Researcher: The target is a heavy-metal-associated domain-containing protein from Massilia, and the binder is a nanobody.
Target sequence: MIHQNLQLAGVLDAAGVAKITKALRAIDGVAEAVASDGASRVGIVYDSDSTSAQEIAAVLERAGYPLHDKPKSGGGCCGACGGSGH
Starting nanobody sequence: QVQLVESGGGSAQPGGSLRLSCAVSGSLAGIVFIGWFRQAPGKQRELVARIIRRKNRINYADSVKGRFTISRDNGWNTVYLQSNSLKPEDSAVYYCNVVMLSYGTLRAYEYWGQGTQVTVSS

Co-folded model of the target and the binder:
Amino acid sequence: MIHQNLQLAGVLDAAGVAKITKALRAIDGVAEAVASDGASRVGIVYDSDSTSAQEIAAVLERAGYPLHDKPKSGGGCCGACGGSGH
Amino acid sequence: QVQLVESGGGSAQPGGSLRLSCAVSGSLAGIVFIGWFRQAPGKQRELVARIIRRKNRINYADSVKGRFTISRDNGWNTVYLQSNSLKPEDSAVYYCNVVMLSYGTLRAYEYWGQGTQVTVSS
Repeated sequence: MIHQNLQLAGVLDAAGVAKITKALRAIDGVAEAVASDGASRVGIVYDSDSTSAQEIAAVLERAGYPLHDKPKSGGGCCGACGGSGH
Repeated sequence: QVQLVESGGGSAQPGGSLRLSCAVSGSLAGIVFIGWFRQAPGKQRELVARIIRRKNRINYADSVKGRFTISRDNGWNTVYLQSNSLKPEDSAVYYCNVVMLSYGTLRAYEYWGQGTQVTVSS
């Protein structure tokens, strides 16, 4: 099991807390998700054998609350940025 | 804030059984999962079994599936590990473990018992 605090791009209201905790808890490999009104962070405990950080990020984006630092986001990359394109 | 006390360890013959108990005291709000890990000399601590509270789901290590059964009382005050068909490879210190997630601070807290020795003769 992995514990992470995920940094969101935006701040949660009460409706956002309910929406994202419900969506995250529906993921099969997620044991628990906790967030607070007025915060921009989500506490999550999940099984990395059953789900991934990328899947969690995708669920949050679909719910309208994307992570601040998205995996594999290539914003601002140029030819000099070279081969770490994961 | 949480205390875990294991009991029920001891010696067994191959094919025998032991029932481990973990008494859980303190604040039980925010339990994410509770279960059993084990560590043999010279090896890393490994999962044996856990109950995921929100999902009411049980995970077993492949090495114990069909032989070990985890259960708990309704109040989460006691968690059991029924260990059947014991093998010498099951010899280890068995630890009760709780992971909690604080609602307000989003901090995870991990609690371990002192461990109980299980020894299966060869």
Everything we say about structure or binding comes from computed models of the complex and the scores given to their interfaces, not from measurements. Counting residues straight along each chain, round 1 puts Tyr103Pro into CDR3, the nanobody's third binding loop. True or false: the mutant is no longer predicted to bind as well as the parent, meaning the best design so far?

Modeller: False; it is predicted to bind just as well. Tyr103 lies against the target's Val34, and so does Pro103. The proline's backbone also picks up a hydrogen bond to the target's Ser36, but that brings no visible advantage here. The parent stays as it was.

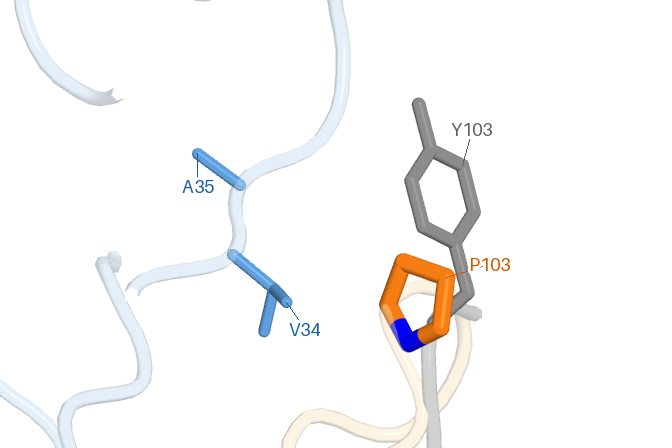
Close-up of Tyr103Pro near target residues Val34 and Ala35, with the old side chain gray, the new one orange and the target blue. Only one of the repeated predictions is pictured each time, with dashes for its possible hydrogen bonds; the text goes by what most predictions agree on, which may be fewer bonds.

Researcher: Round 2 moves to CDR2 with Arg54His on the same parent. Up, down or flat for predicted binding?

Modeller: Down. In the parent, Arg54 forms a salt bridge with the target's Glu32 and also lies along Arg25, despite the matching charge. The model can't place His54 with any confidence. Histidine is shorter and mostly uncharged at neutral pH, so it probably makes a weaker partner for Glu32. The parent is kept.

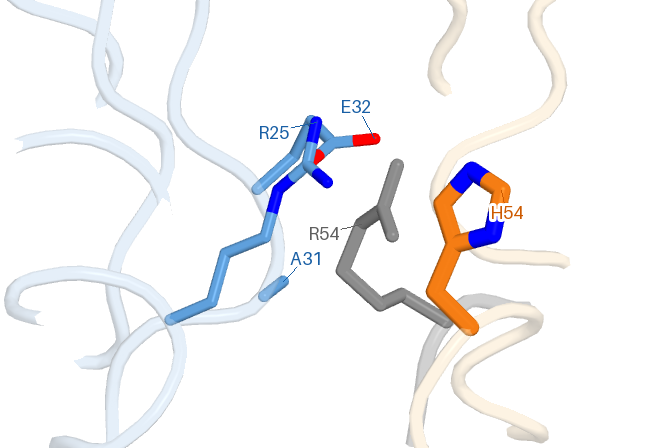
Close-up of Arg54His near target residues Arg25, Ala31 and Glu32.

Researcher: Round 3 combines Arg54Tyr/Arg57Thr in CDR2 with Leu106Met in CDR3. Is the nanobody likely to become stickier toward the target?

Modeller: No, it is likely less sticky. The parent's Arg54 pairs with Glu32, Arg57 pairs with the target's Asp28, and Leu106 sits among Val34, Arg41, Val42 and Gly43 while its backbone bonds to His3 and Asn5. None of the three replacements gets a reliable position. Two positive charges vanish at once, which may hurt, but the mutations can't be judged separately. The parent stays.

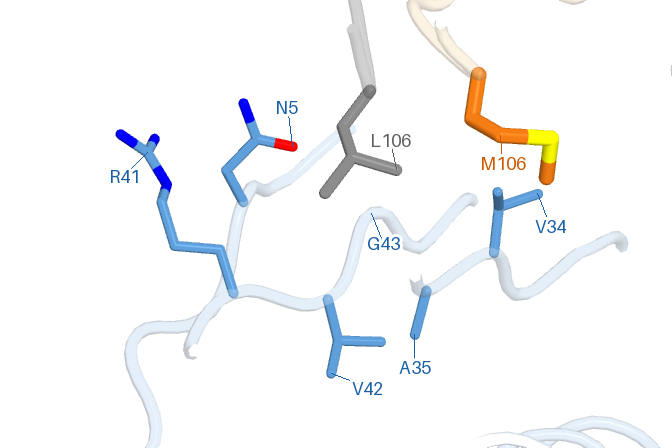
Close-up of Leu106Met, laid onto the earlier design's pose, near target residues Asn5, Val34, Ala35, Arg41, Val42 and Gly43.

Researcher: Round 4 is a single CDR3 mutation, Leu101Arg. What is the net effect on predicted binding?

Modeller: A net loss. Leu101 rests on the target's Val34, one greasy side chain against another. Arg101 has no dependable placement in the model. A long, charged side chain is probably a poor match for that greasy neighbour. The parent is unchanged.

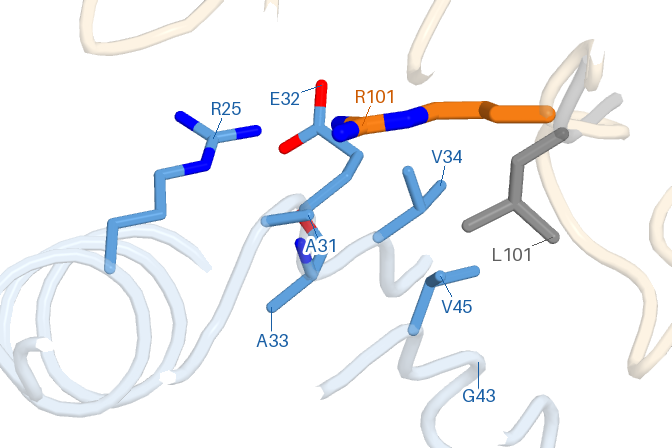
Close-up of Leu101Arg, laid onto the earlier design's pose, near target residues Arg25, Ala31, Glu32, Ala33, Val34, Gly43 and Val45.

Researcher: Round 5 tries Ala108Val, also in CDR3. True or false: the mutant is predicted to bind less well than the parent?

Modeller: False; it is predicted to bind better, and it becomes the parent. Residue 108 touches the target's His3 before and after. Valine is larger than alanine and probably covers His3 more fully. Nearby, Phe33 gains contact with Ala31 and Val45, and Leu101 with Gly43, while Ile52 leaves Met1 and Leu106 leaves Val34.

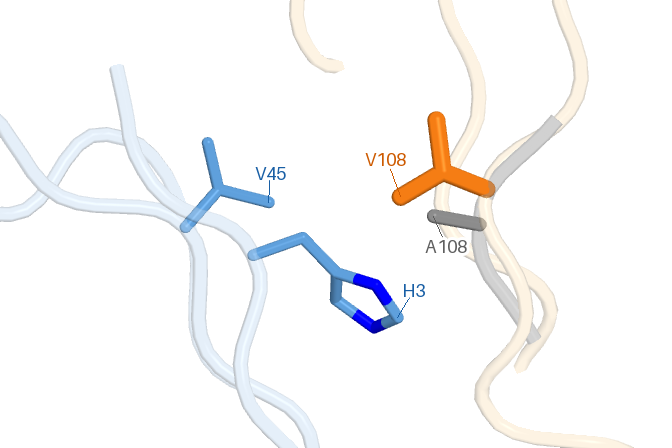
Close-up of Ala108Val near target residues His3 and Val45.

Researcher: Round 6 repeats Tyr103Pro, now on the parent carrying Val108. Up, down or flat this time?

Modeller: Up, by prediction, so Pro103 is carried forward. The direct contacts match round 1: residue 103 stays on Val34, and the proline's backbone bonds to Ser36. They can't explain why the same mutation helps only now. Around it, Arg54 gains contact with Glu32, and Leu106 regains Val34 but gives up Gly43.

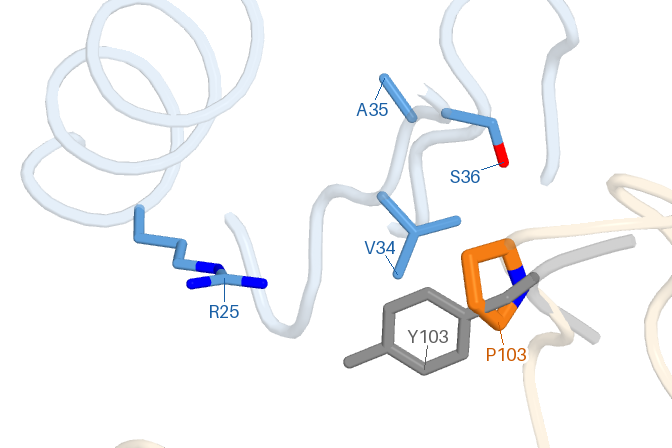
Close-up of Tyr103Pro near target residues Arg25, Val34, Ala35 and Ser36.

Researcher: Round 7 joins Ile34Val in CDR1 with Leu101Met/Val108Pro in CDR3. Is the result likely to be stickier?

Modeller: No, likely less sticky, so the parent stays. Residue 34 has no steady contact with the target in either form. Met101 keeps most of Leu101's neighbours, trading His3 for Val45, and Pro108 still meets His3. The losses lie elsewhere: Val32 leaves Val45, Pro103 leaves Val34, and Leu106's backbone drops its bond to Asn5. Which mutation causes them can't be told.

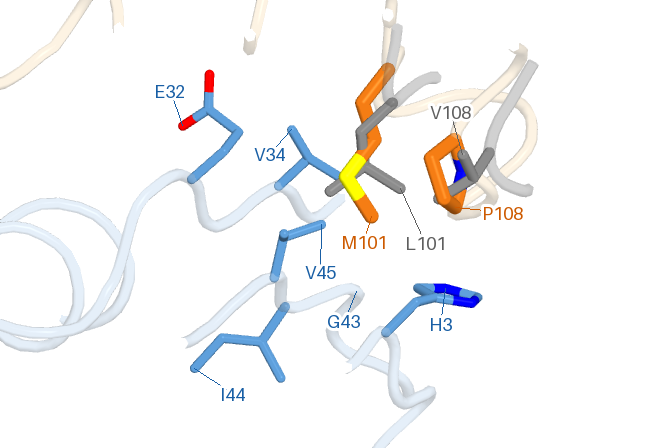
Close-up of Leu101Met/Val108Pro near target residues His3, Glu32, Val34, Gly43, Ile44 and Val45.

Researcher: Round 8 enlarges two greasy residues, with Val32Leu in CDR1 and Leu106Trp in CDR3. What is the net effect on predicted binding?

Modeller: A large net loss. Val32 touches the target's Ala31, Glu32 and Val45. Leu106 lies against Asn5, Val34, Arg41 and Val42. Neither new side chain can be placed reliably. Added bulk may crowd the interface, but the pair doesn't show which residue is at fault. The parent is kept.

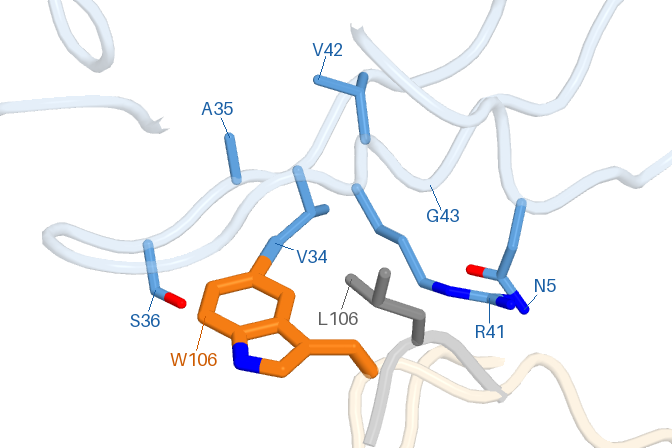
Close-up of Leu106Trp near target residues Asn5, Val34, Ala35, Ser36, Arg41, Val42 and Gly43.

Researcher: Round 9 makes one small change in CDR1, Phe33Tyr. True or false: predicted binding falls below the parent's?

Modeller: True, it is predicted to bind far less well, and the parent stays. Phe33 touches Met1, Ala31 and Val45. Tyr33 keeps Met1 and gains a hydrogen bond to His3, but loses the other two. That lost greasy contact probably costs more than the new bond returns. Leu106's backbone also gives up its bond to His3.

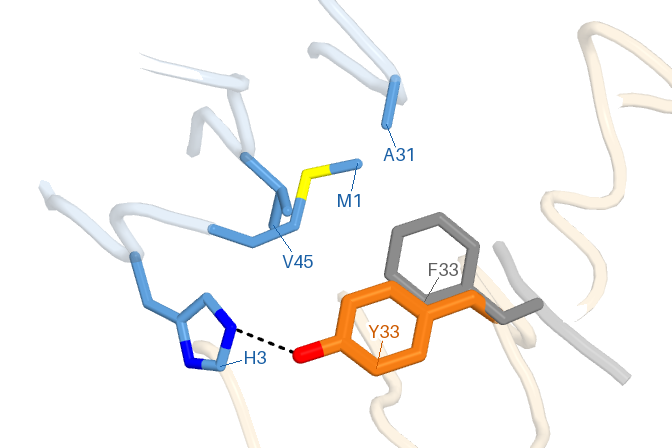
Close-up of Phe33Tyr near target residues Met1, His3, Ala31 and Val45.

Researcher: Round 10 pairs Ile31Val in CDR1 with Ile58Thr in CDR2. Up, down or flat?

Modeller: Up, by prediction, and both mutations enter the parent. The contacts don't say why. Neither isoleucine has a steady contact with the target, Val31 only grazes Glu32, and Thr58 has no steady partner. Arg53 even loses a salt bridge with Glu32 in this model. The gain belongs to the pair.

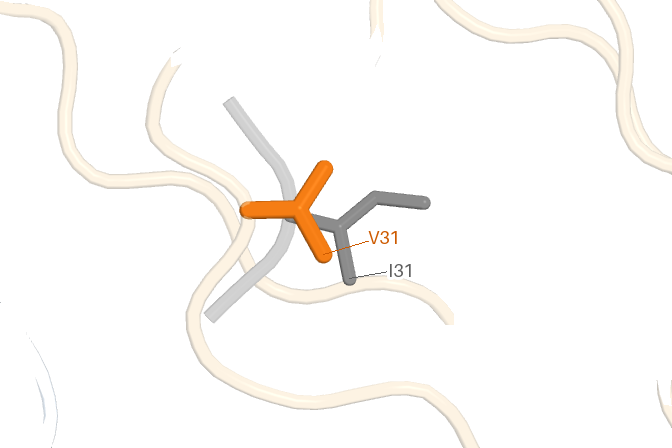
Close-up of Ile31Val, with no target residue close enough to be drawn.

Researcher: Round 11 takes Lys55Arg in CDR2 together with Leu101Phe/Gly104Val in CDR3. Is that likely to be stickier?

Modeller: No, likely far less sticky, so the parent stays. Yet Arg55's side chain still bonds to the target's backbone at Arg25 and Ile27, and adds Val30. Phe101 keeps Leu101's contacts and adds Glu32 and Val45, while residue 104 stays at the edge of Ser36. The one clear loss is Arg57's bond to the backbone of Asp28. These contacts don't account for so large a drop, and the three mutations can't be separated.

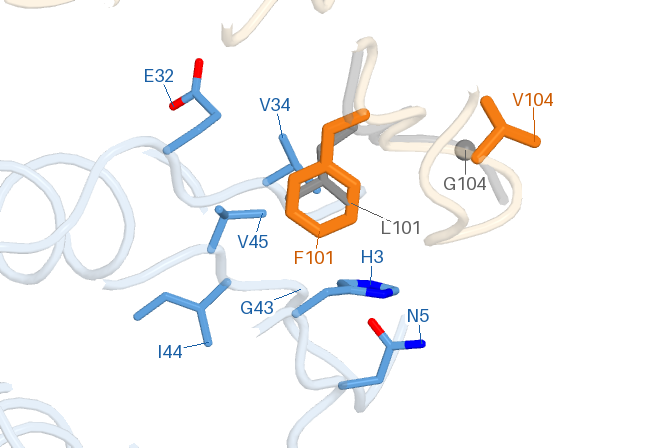
Close-up of Leu101Phe/Gly104Val near target residues His3, Asn5, Glu32, Val34, Gly43, Ile44 and Val45.

Researcher: Round 12 brings in Ala29Glu in CDR1 and Gly104Glu/Val108Leu in CDR3. What is the net effect on predicted binding?

Modeller: A net gain, and all three become part of the parent. Glu29 has no steady contact, Glu104 is only at the fringe of Ser36, and Leu108 holds the place beside His3. Ile52 regains Met1, while Leu106's backbone loses its bond to Asn5. The larger greasy side chain at 108 may help, as in round 5, but the gain can't be assigned to one mutation.

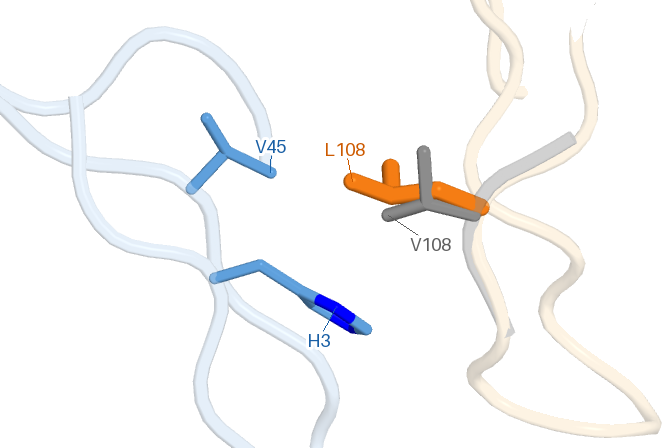
Close-up of Val108Leu near target residues His3 and Val45.

Researcher: Round 13 keeps the charge but changes the side chain in CDR2, with Arg57Lys. True or false: the mutant is predicted to bind less well?

Modeller: False; it is predicted to bind just as well, and the parent stays. That is surprising from the contacts. Arg57 has a salt bridge with Asp28 and a side-chain bond to its backbone, whereas Lys57 has no steady contact. Lys55 also moves off Asp28. The Asp28 pairing probably contributes little to the prediction.

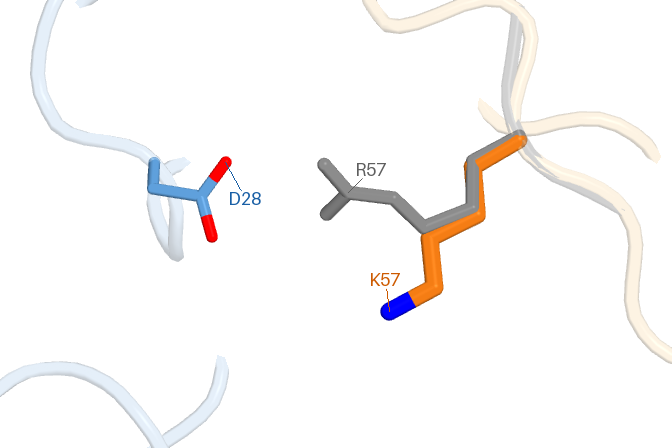
Close-up of Arg57Lys near target residue Asp28.

Researcher: Round 14 puts Val32Lys in CDR1 alongside Glu104Ser in CDR3. Up, down or flat?

Modeller: Down, and by a large predicted margin. Val32 sits against Glu32 and Val45, and Glu104 lies at the edge of Ser36. Neither replacement can be positioned with confidence. Lysine's charge probably suits greasy Val45 poorly, though this round alone can't separate the two mutations. The parent is kept.

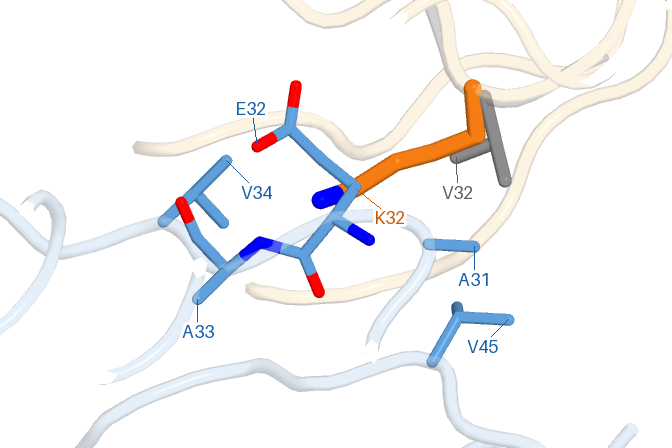
Close-up of Val32Lys, laid onto the earlier design's pose, near target residues Ala31, Glu32, Ala33, Val34 and Val45.

Researcher: Round 15 reverses a charge in CDR2 with Arg54Asp. Is the nanobody likely to be stickier?

Modeller: No, likely far less sticky, so the parent stays. Arg54's salt bridge with Glu32 disappears. Asp54 instead meets Gly29, Val30 and Ala31, with a side-chain bond to the backbone of Gly29, but lies close to Asp28, which has the same charge. Lys55 gains a salt bridge with Asp28, yet Val32 leaves Glu32 and Phe33 leaves Met1. Losing the positive charge opposite Glu32 is the likely problem, which also fits round 2.

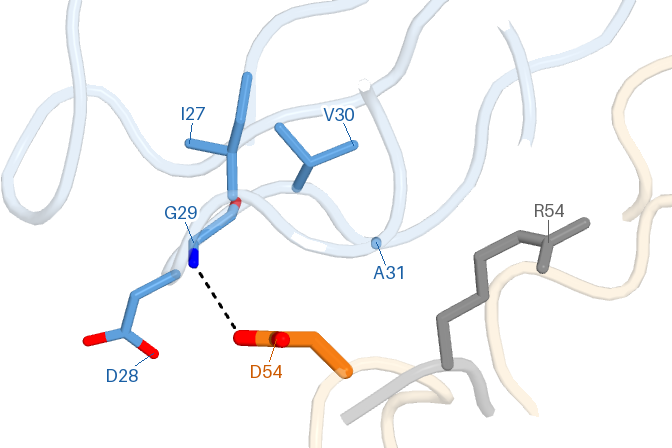
Close-up of Arg54Asp, with the old binder laid onto the new pose, near target residues Ile27, Asp28, Gly29, Val30 and Ala31.

Researcher: Round 16 makes two charge-preserving changes, Arg50Lys in CDR2 and Glu104Asp in CDR3. What is the net effect on predicted binding?

Modeller: No net effect, and the parent stays. Residue 50 only skims Met1 in either form. Asp104 gains a hydrogen bond to Ser36, where Glu104 has only marginal contact. That bond probably adds little at the rim of the interface.

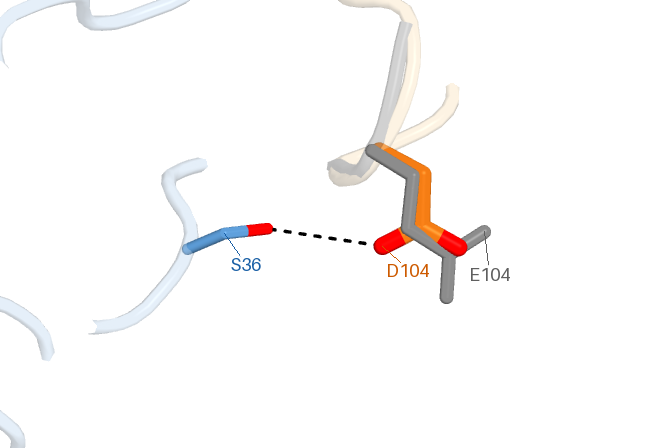
Close-up of Glu104Asp near target residue Ser36.

Researcher: Round 17 tests Val32Lys by itself. True or false: it is predicted to bind less well than the parent?

Modeller: True, far less well. Val32's contacts with Glu32 and Val45 give way to a lysine with no trustworthy position. So this mutation alone is enough for a large predicted loss, without Glu104Ser. Being near Glu32 doesn't rescue it; the charge is probably still a poor fit beside Val45. The parent is unchanged.

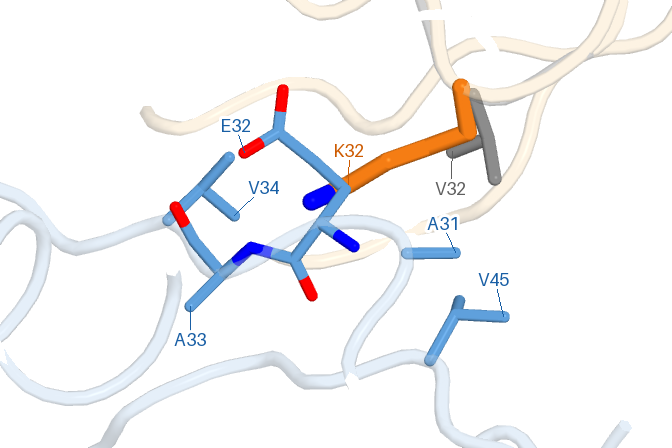
Close-up of Val32Lys, laid onto the earlier design's pose, near target residues Ala31, Glu32, Ala33, Val34 and Val45.

Researcher: Round 18 returns to Phe33Tyr in CDR1, now with Arg57Ile in CDR2. Up, down or flat?

Modeller: Flat, by prediction, so the parent stays. Tyr33 has only a slight contact with Met1, Ile57 loses both links to Asp28, and Ile52 leaves Met1. In this parent Phe33 touches only Met1, not Ala31 or Val45 as in round 9, so the tyrosine may have less to lose. With two mutations together, that remains a guess.

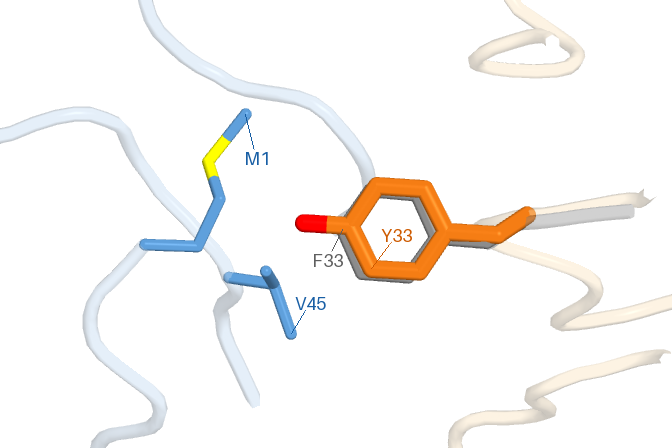
Close-up of Phe33Tyr near target residues Met1 and Val45.

Researcher: Round 19 changes three CDR3 residues, Leu101His/Ser102Arg/Leu106Ile. Is that likely to be stickier?

Modeller: No, likely far less sticky. Leu101 covers His3, Glu32, Val34, Gly43 and Ile44. Ser102 lies at the margin of Val34, and Leu106 meets Asn5, Arg41, Val42 and Gly43. All three replacements lack a reliable position. Polar His101 may suit the greasy neighbours poorly, but the loss belongs to the group. The parent stays.

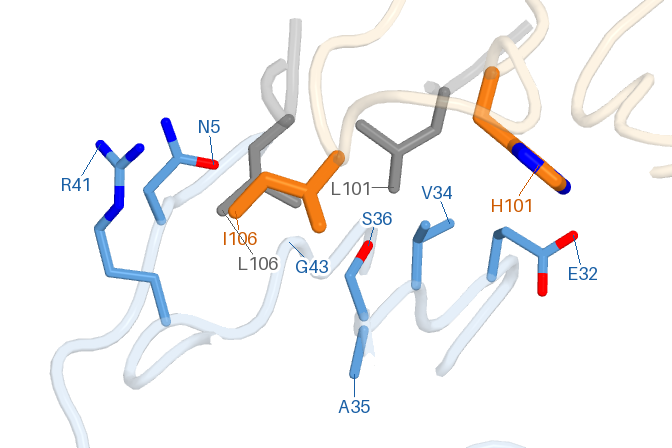
Close-up of Leu101His/Leu106Ile near target residues Asn5, Glu32, Val34, Ala35, Ser36, Arg41 and Gly43.

Researcher: Which design is the overall best, then?

Modeller: The parent from round 12, carrying Ala29Glu/Ile31Val/Ile58Thr/Tyr103Pro/Gly104Glu/Ala108Leu. It is predicted to bind far better than the start, with a confidently modelled interface.
Final nanobody sequence: QVQLVESGGGSAQPGGSLRLSCAVSGSLEGVVFIGWFRQAPGKQRELVARIIRRKNRTNYADSVKGRFTISRDNGWNTVYLQSNSLKPEDSAVYYCNVVMLSPETLRLYEYWGQGTQVTVSS

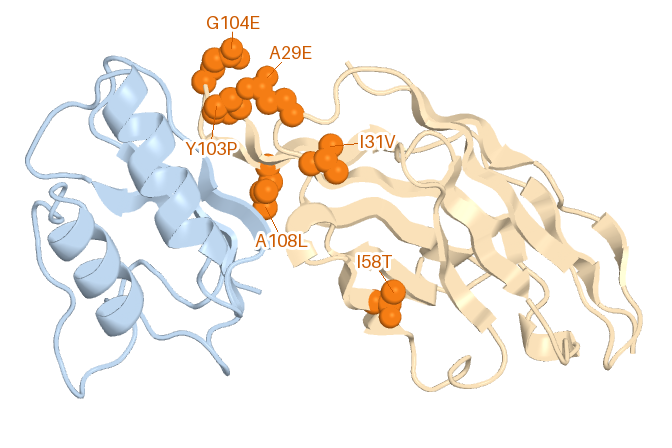
The whole final complex, target pale blue and binder pale orange, with the side chains that differ from the start as orange spheres.

Researcher: What does this target want from a binder?

Modeller: The predictions favor a greasy core with a positive charge beside it. In CDR3, position 101 needs a greasy side chain against Val34, Gly43 and Ile44; arginine fails there alone. Leucine at 106 is the safest choice, though its replacements were only tried in company. A larger greasy residue at 108 suits His3: valine helps alone, and leucine arrives within a winning group. Proline at 103 is neutral in one parent and helpful in another.

In CDR1, position 32 favors valine beside Val45, and lysine should be avoided. Phenylalanine at 33 is the safer choice near Met1, since tyrosine is costly alone but neutral in a later pair. In CDR2, keep arginine at 54 opposite Glu32; histidine and especially aspartate are predicted to weaken binding. Lys55 reaches the target's backbone and is best left alone, though its own importance is untested. Position 57 looks tolerant, despite its visible link to Asp28. Whether any of these designs really binds remains unknown.